Client: How does a binder grip a patch made largely of charged and polar side chains, which water already serves well? My target is a DinB-like domain-containing protein from a Chloroflexota bacterium.

Target: MARIDFVTGAPEKYSGLVDQIEQARSSLRVVVAQETEANMRLHANSEDWSAKRALAHLGVYLRLNSVFIRQIATMSDPERQPIDEEKAIEKSSFMTGSAMDLMESIDKSVDETIELLSGTPDASWGRRGSVEGVSRSLRQQVEGYSSHIQEHTEQIRMALAQN

Starting minibinder: QLLGFEDSPEFREVLKELRKEIPKELERTRNRIFAVEDEIEEAGEENEELEEELARLREKEEKLRKLLYKFMRTGTLTEEDYEEFLRVKEQ

Co-folded model of the target and the binder:
Amino acid sequence: MARIDFVTGAPEKYSGLVDQIEQARSSLRVVVAQETEANMRLHANSEDWSAKRALAHLGVYLRLNSVFIRQIATMSDPERQPIDEEKAIEKSSFMTGSAMDLMESIDKSVDETIELLSGTPDASWGRRGSVEGVSRSLRQQVEGYSSHIQEHTEQIRMALAQN
Amino acid sequence: QLLGFEDSPEFREVLKELRKEIPKELERTRNRIFAVEDEIEEAGEENEELEEELARLREKEEKLRKLLYKFMRTGTLTEEDYEEFLRVKEQ
């Protein structure tokens, strides 16, 4: 019988949610790695609808929410301010650099988040933070993090199929 | 007929606002789902009103998500899609 409880501080109840993040990230990487930069940049009417623009939006989301997840896990009732996502993308190198560079930035954010959550005790998953005054638990925020990766991976697939 | 509301300068301005409004409404809906999930957990017993509200919110989220994906994929929405958004927003 395997013994996982010898790993002090490791989550047991919520390890499935951490696994979901890894699975979602792995699916995203497969999609991005199979495509040329040219295909990632194609769009019907503007850069906002290219697969790369969708990836850039996801990259901004994951960077900000990796920080917020860490704050929820380690701080008392942190609050995240709203941001202008278009300005955040403009200030980044996400659209001017390659899609693989952007994927590496996403991988870094995800790796840091997985590392944090893997060391987060089960009791801490009820800790709360707020976005624009709306409270949520660490569990709820992590589920949203994973879901956003999945949803934007599908949007990227659809944009690439439209090409 | 082919150059109706959907081709108008007014609708093009509506589309610019929808690029911001649909994601924002989707986030609000997800936040409401979080709140209702919390209430169900705190109640500790079955609550038909909360379960019905959760089901309604999940249906609203699905409709908003489908509109958003269509908008992202095509760069536009039909007048019928815009009217659907307005109806869903009121739910």

Consultant: Generally by pairing charges and covering the nonpolar parts of those side chains. Here, binder helix 1 meets target residues including D48, R128, R136 and Q140, while helix 2 lies along target E151, Q155 and M158. Every structure and every shift in binding is computed, with no measurement to confirm it. Each candidate is compared with the baseline, the best design so far.

Client: What happens with R19→K, R30→L and L68→P? Binder R19 and R30 form salt bridges with target D48 and E151 respectively, while L68 has no lasting contact.

Consultant: Predicted affinity falls, and no reliable binding pose emerges. Leucine cannot form a salt bridge and proline may distort helix 2, but the effects cannot be separated.

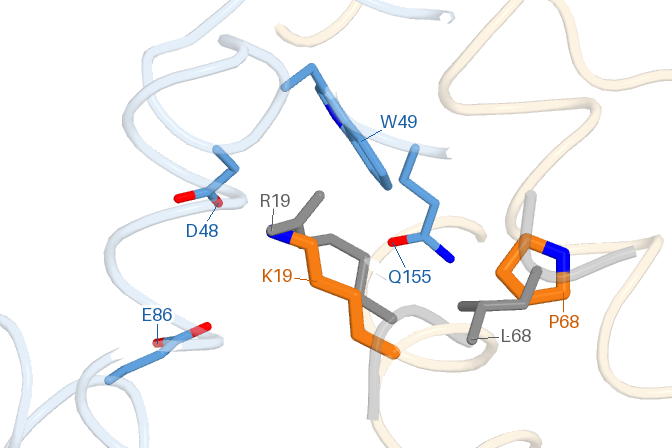
R19→K and L68→P are overlaid on the baseline pose near target D48, W49 and Q155, with old side chains gray, new ones orange and target residues blue. Throughout, dashed lines are the polar contacts of just the one model drawn; the text goes by what most predictions agree on, which may be fewer bonds.

Client: And Y69→S with F71→I, on helix 2? Y69 rests against target E151, and F71 makes no consistent contact.

Consultant: The pair is predicted to be tolerated, with no clear gain, so the baseline stays. Neither new residue holds a contact, suggesting that the tyrosine is dispensable in this setting.

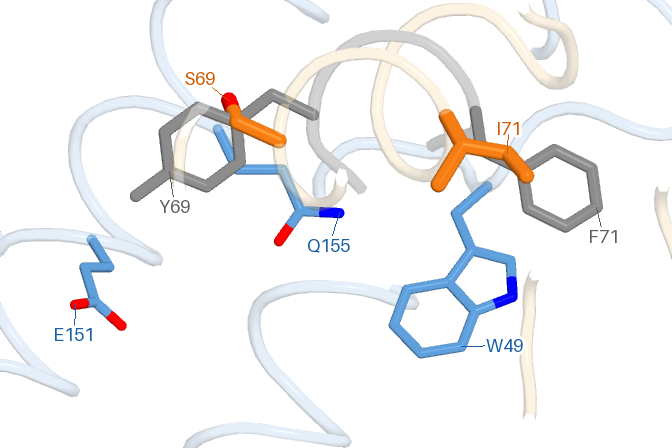
Y69→S and F71→I appear with target W49, E151 and Q155.

Client: What about F34→W, D38→A and M72→N? F34 lies against target R136 and Q140, D38 bonds to target R128 and Q140, and M72 touches target W49 and Q155.

Consultant: The calculation disfavors this candidate and cannot place it reliably. Alanine removes the charge that pairs with R128, a plausible cost, though the other edits may contribute.

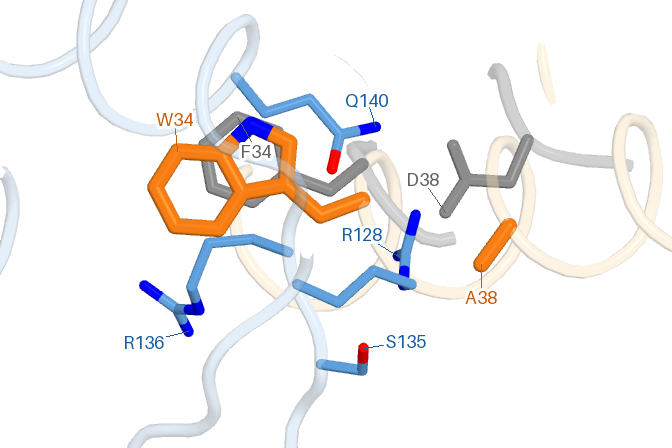
F34→W and D38→A appear with target R128, R136 and Q140.

Client: How do E27→A and E37→G fare? Binder E27 sits near the like-charged target E132, and E37 grazes target R139 and Q140.

Consultant: Predicted affinity is lower, with an uncertain pose. Any relief from repulsion may be outweighed by glycine loosening helix 1.

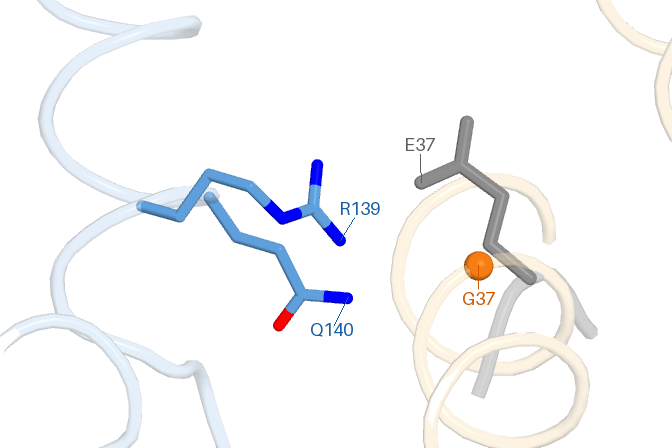
E37→G is shown beside target R139 and Q140.

Client: Suppose the edits are R19→F and E37→H, changing the partner of target D48 and the residue skimming target R139?

Consultant: They are predicted to be damaging. The placement is unresolved, but phenylalanine cannot replace arginine's charge pairing, which may explain some of the loss.

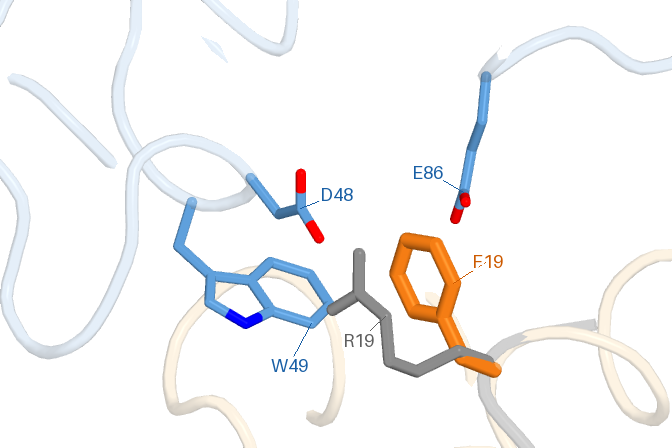
R19→F is overlaid on the baseline pose near target D48 and W49.

Client: What of E27→F, F34→M and Y69→H? The old residues sit by target E132, R136 and E151 respectively.

Consultant: This candidate is inferior by the score and has no dependable pose. Two packing residues change together with a charge, so no single cause stands out.

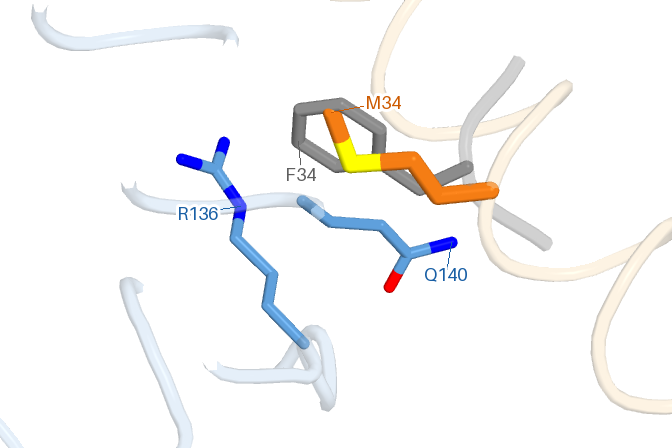
F34→M is shown with target R136 and Q140.

Client: And N31→E, D38→Q and M72→I? N31 touches target V134 and hydrogen-bonds to R136, D38 pairs with target R128, and M72 meets target W49 and Q155.

Consultant: Predicted affinity falls. Without a trustworthy pose I can only infer that neutralizing position 38, or reshaping the other two, costs more than an acid near R136 might offer.

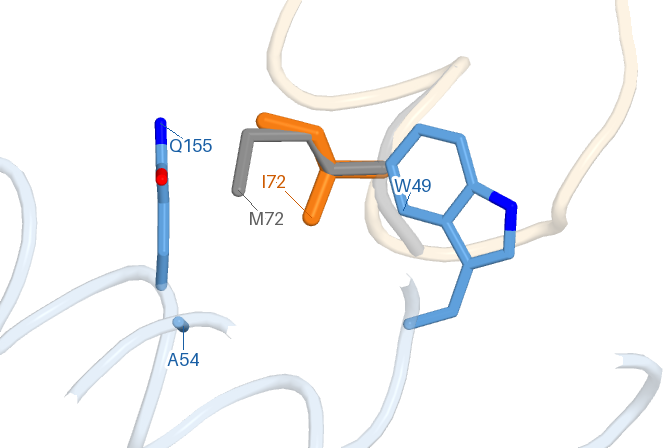
M72→I is overlaid on the baseline pose near target W49, A54 and Q155.

Client: How about F34→I with M72→F? These alter the packing against target R136 and Q140, and against target W49 and Q155.

Consultant: Predicted affinity is about unchanged, and the baseline stays. I34 still packs against R136 and its backbone still bonds to Q140, while F72 keeps only Q155. Binder E41 gains a salt bridge to target R139, perhaps offsetting the lost packing.

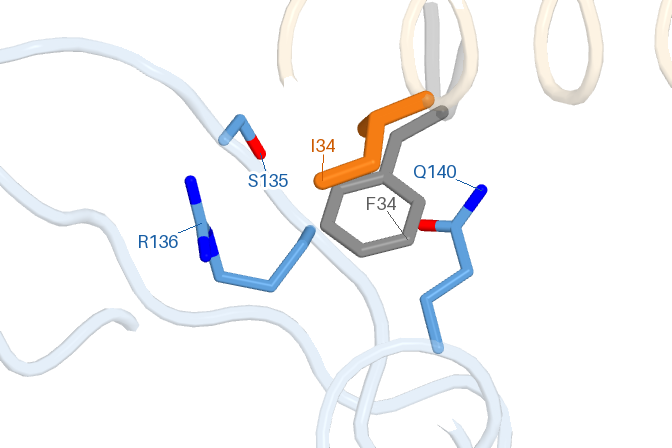
F34→I appears with target S135, R136 and Q140.

Client: What do E37→H and F71→Q do? E37 brushes target R139 and Q140, while F71 has no regular partner on the target.

Consultant: They are disfavored by the calculation, and the pose is unclear. Such thin contacts explain little, though losing an acid near R139 or disturbing the binder's own packing could matter.

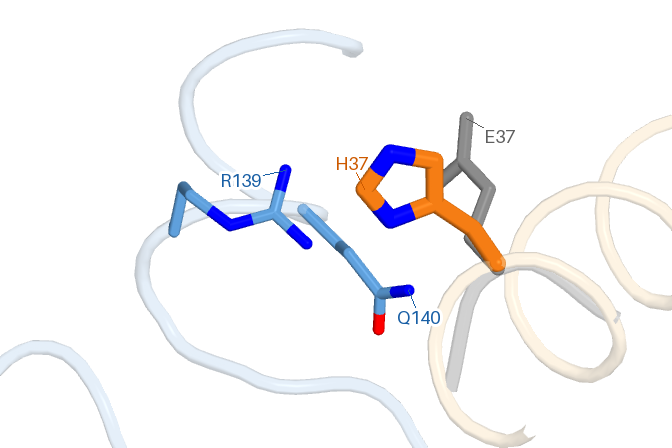
E37→H is overlaid on the baseline pose beside target R139 and Q140.

Client: And R19→Y with N31→W, where R19 pairs with target D48 and N31 meets target V134 and R136?

Consultant: Predicted affinity is lower, with no convincing placement. Bulky rings may be poor substitutes for these polar links, although either edit could be responsible.

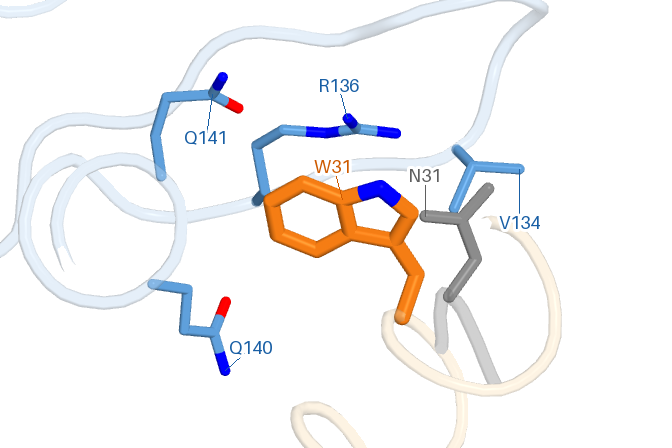
N31→W is shown among target V134, R136 and Q140.

Client: What about D38→E and G75→I? D38 bonds to target R128 and Q140, and G75 is a loop residue without a stable contact.

Consultant: The pair is predicted to be damaging, and the pose is uncertain. Glutamate keeps the charge but may reach too far, or the loop may need glycine's flexibility.

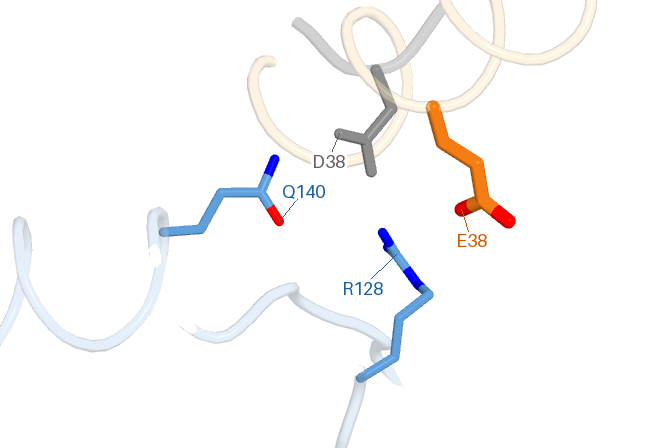
D38→E appears with target R128 and Q140.

Client: How do R65→L and T74→N fare? On helix 2, R65 lies against target E151, and T74 lightly touches target N45 and Q162.

Consultant: Predicted affinity rises, and both edits enter the baseline. L65 still packs against E151, while N74 only grazes Q162. The arginine provides packing without a salt bridge, so leucine may do that job with less flexibility to lose, but neither edit is isolated.

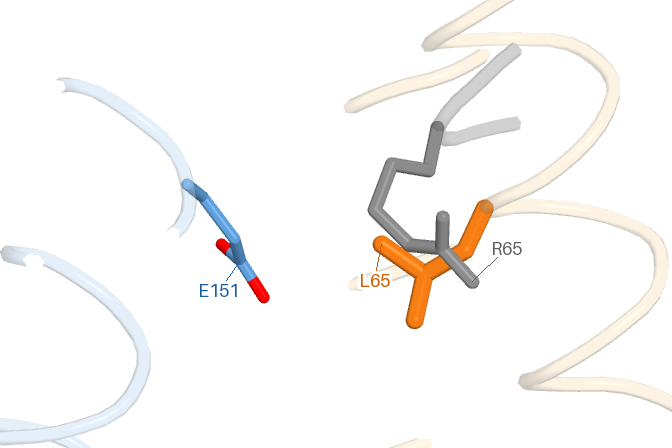
R65→L is shown beside target E151.

Client: What of F34→M with E41→G? F34 covers target R136 and Q140, and E41 just reaches target R139.

Consultant: This is inferior to the new baseline by the score, with no reliable pose. A flexible methionine may pack less well, and glycine may weaken the helix.

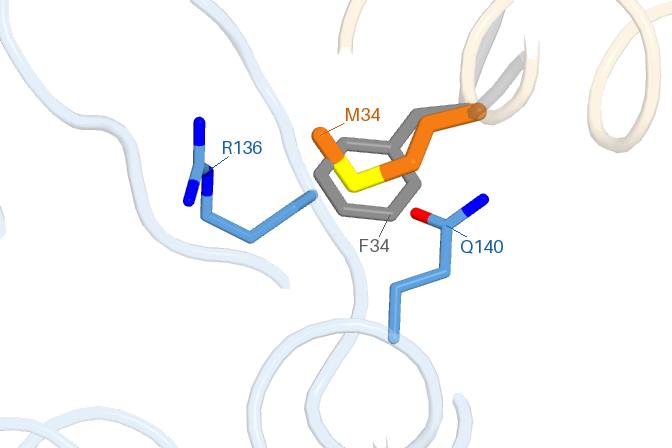
F34→M appears beside target R136 and Q140.

Client: And L65→G, M72→I and R73→Y? In this baseline they pack against target E151, Q155 and M158 respectively, and the backbones of M72 and R73 bond to target Q162.

Consultant: Predicted affinity falls sharply, and the placement is unresolved. Three contacts along helix 2 change at once, and glycine probably costs both packing and helix stability.

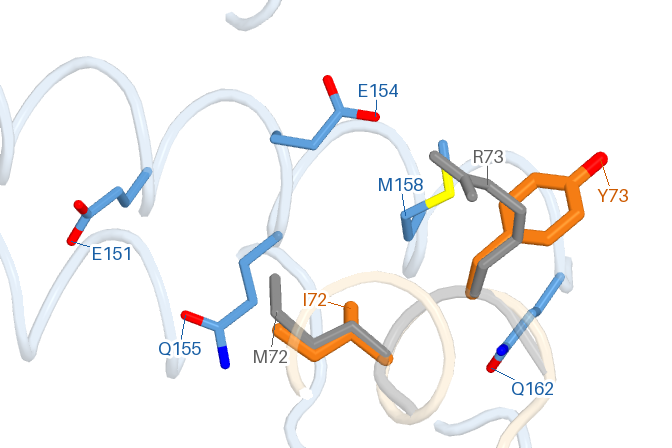
M72→I and R73→Y are overlaid on the baseline pose near target Q155, M158 and Q162.

Client: What happens with Y69→G and M72→W? Y69 now rests against target E154, and M72 against target Q155.

Consultant: Predicted affinity is much higher, and both edits are carried forward. W72 spreads across target E151, Q155 and M158 and keeps the backbone bond to Q162, while G69 merely brushes M158. The broad indole ring plausibly drives the gain, though the edits are only seen together.

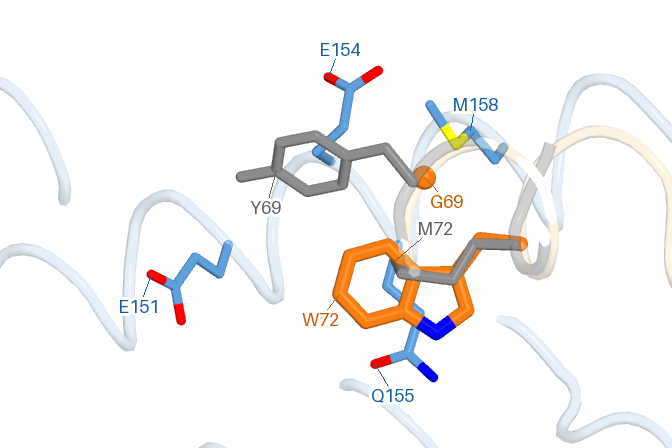
M72→W and Y69→G appear with target E151, E154, Q155 and M158.

Client: How about D38→N and L65→V? D38 has its salt bridge to target R128 and hydrogen bond to Q140, and L65 touches target E151.

Consultant: The calculation strongly disfavors them. N38 hydrogen-bonds to target R128, Q140 and the backbone of S135, but the salt bridge is gone, and V65 loses steady contact. Extra hydrogen bonds apparently cannot repay the combined loss of charge and reach.

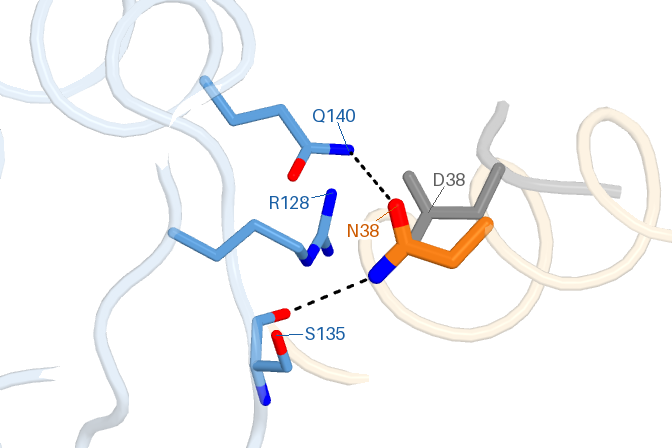
D38→N is shown with target R128, S135 and Q140.

Client: And R73→Y with N74→D? R73 lies against target M158 with a backbone bond to target Q162, which N74 skims.

Consultant: Predicted affinity is much lower. The same contacts persist, so they do not explain it. One possibility is that removing a positive charge and adding a negative one suits the acidic stretch around target E151 and E154 poorly.

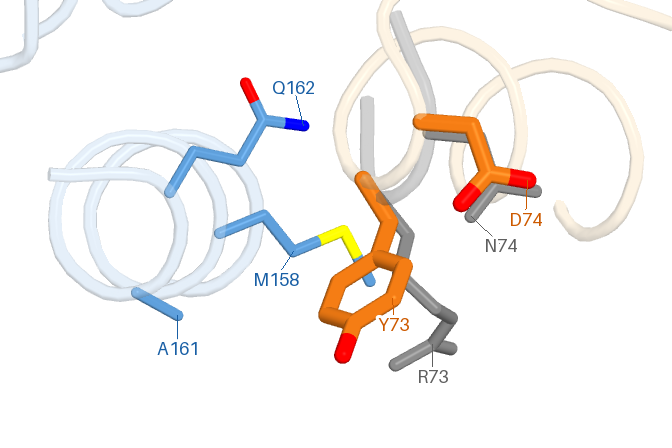
R73→Y and N74→D appear with target M158, A161 and Q162.

Client: What do F34→Y, G69→Y and F71→L give? F34 packs against target R136 and Q140, G69 hardly reaches target M158, and F71 has no persistent contact.

Consultant: This candidate is favored by the calculation and becomes the baseline. Y34 keeps the phenylalanine's contacts, and L71 remains without a steady one. The restored Y69 covers target E151, E154 and M158, while binder W72 trades M158 for target H152. The two rings may cover this helix better together, but credit cannot be divided among the edits.

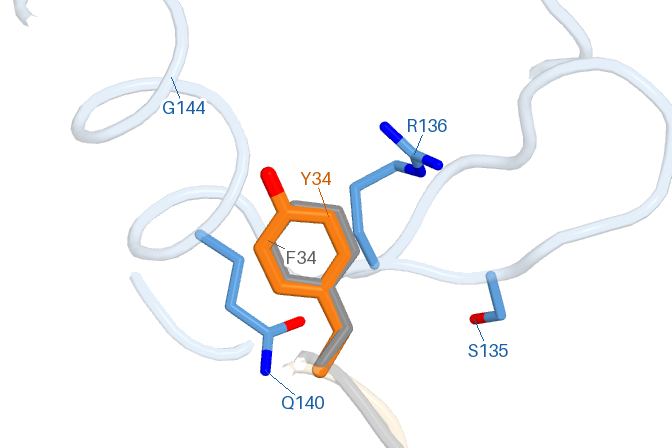
F34→Y is shown with target R136, Q140 and G144.

Client: Which design is best overall?

Consultant: That one, with predicted affinity far above the start and a confidently modelled interface. It carries F34→Y, R65→L, F71→L, M72→W and T74→N.

Final design: QLLGFEDSPEFREVLKELRKEIPKELERTRNRIYAVEDEIEEAGEENEELEEELARLREKEEKLLKLLYKLWRNGTLTEEDYEEFLRVKEQ

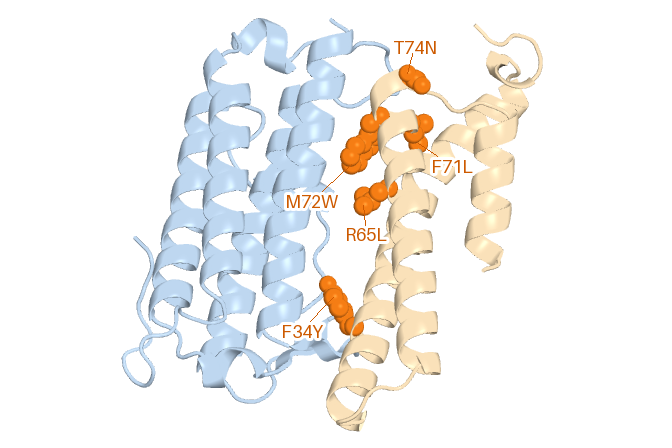
The final complex shows the target in pale blue and the binder in pale orange, with side chains that differ from the start as orange spheres.

Client: So what does this target want from a binder?

Consultant: On helix 1, the predictions favor matched charges: binder R19 and R30 against target D48 and E151, and binder E37 and D38 against target R139 and R128. Among them sit a small polar N31, bonding to target R136, and a ring at 34 over target R136 and Q140, although isoleucine is tolerated there in one combination.

On helix 2, they favor broad packing over the target's long side chains: leucine at 65, tyrosine at 69 alongside tryptophan at 72, and arginine at 73 against target M158.

They disfavor candidates that remove the salt bridges, shorten residue 65 or make the end of helix 2 more negative. Helical proline or glycine usually accompanies a predicted loss, with G69 beside W72 the exception. Since every candidate combines edits, each of these preferences remains an inference.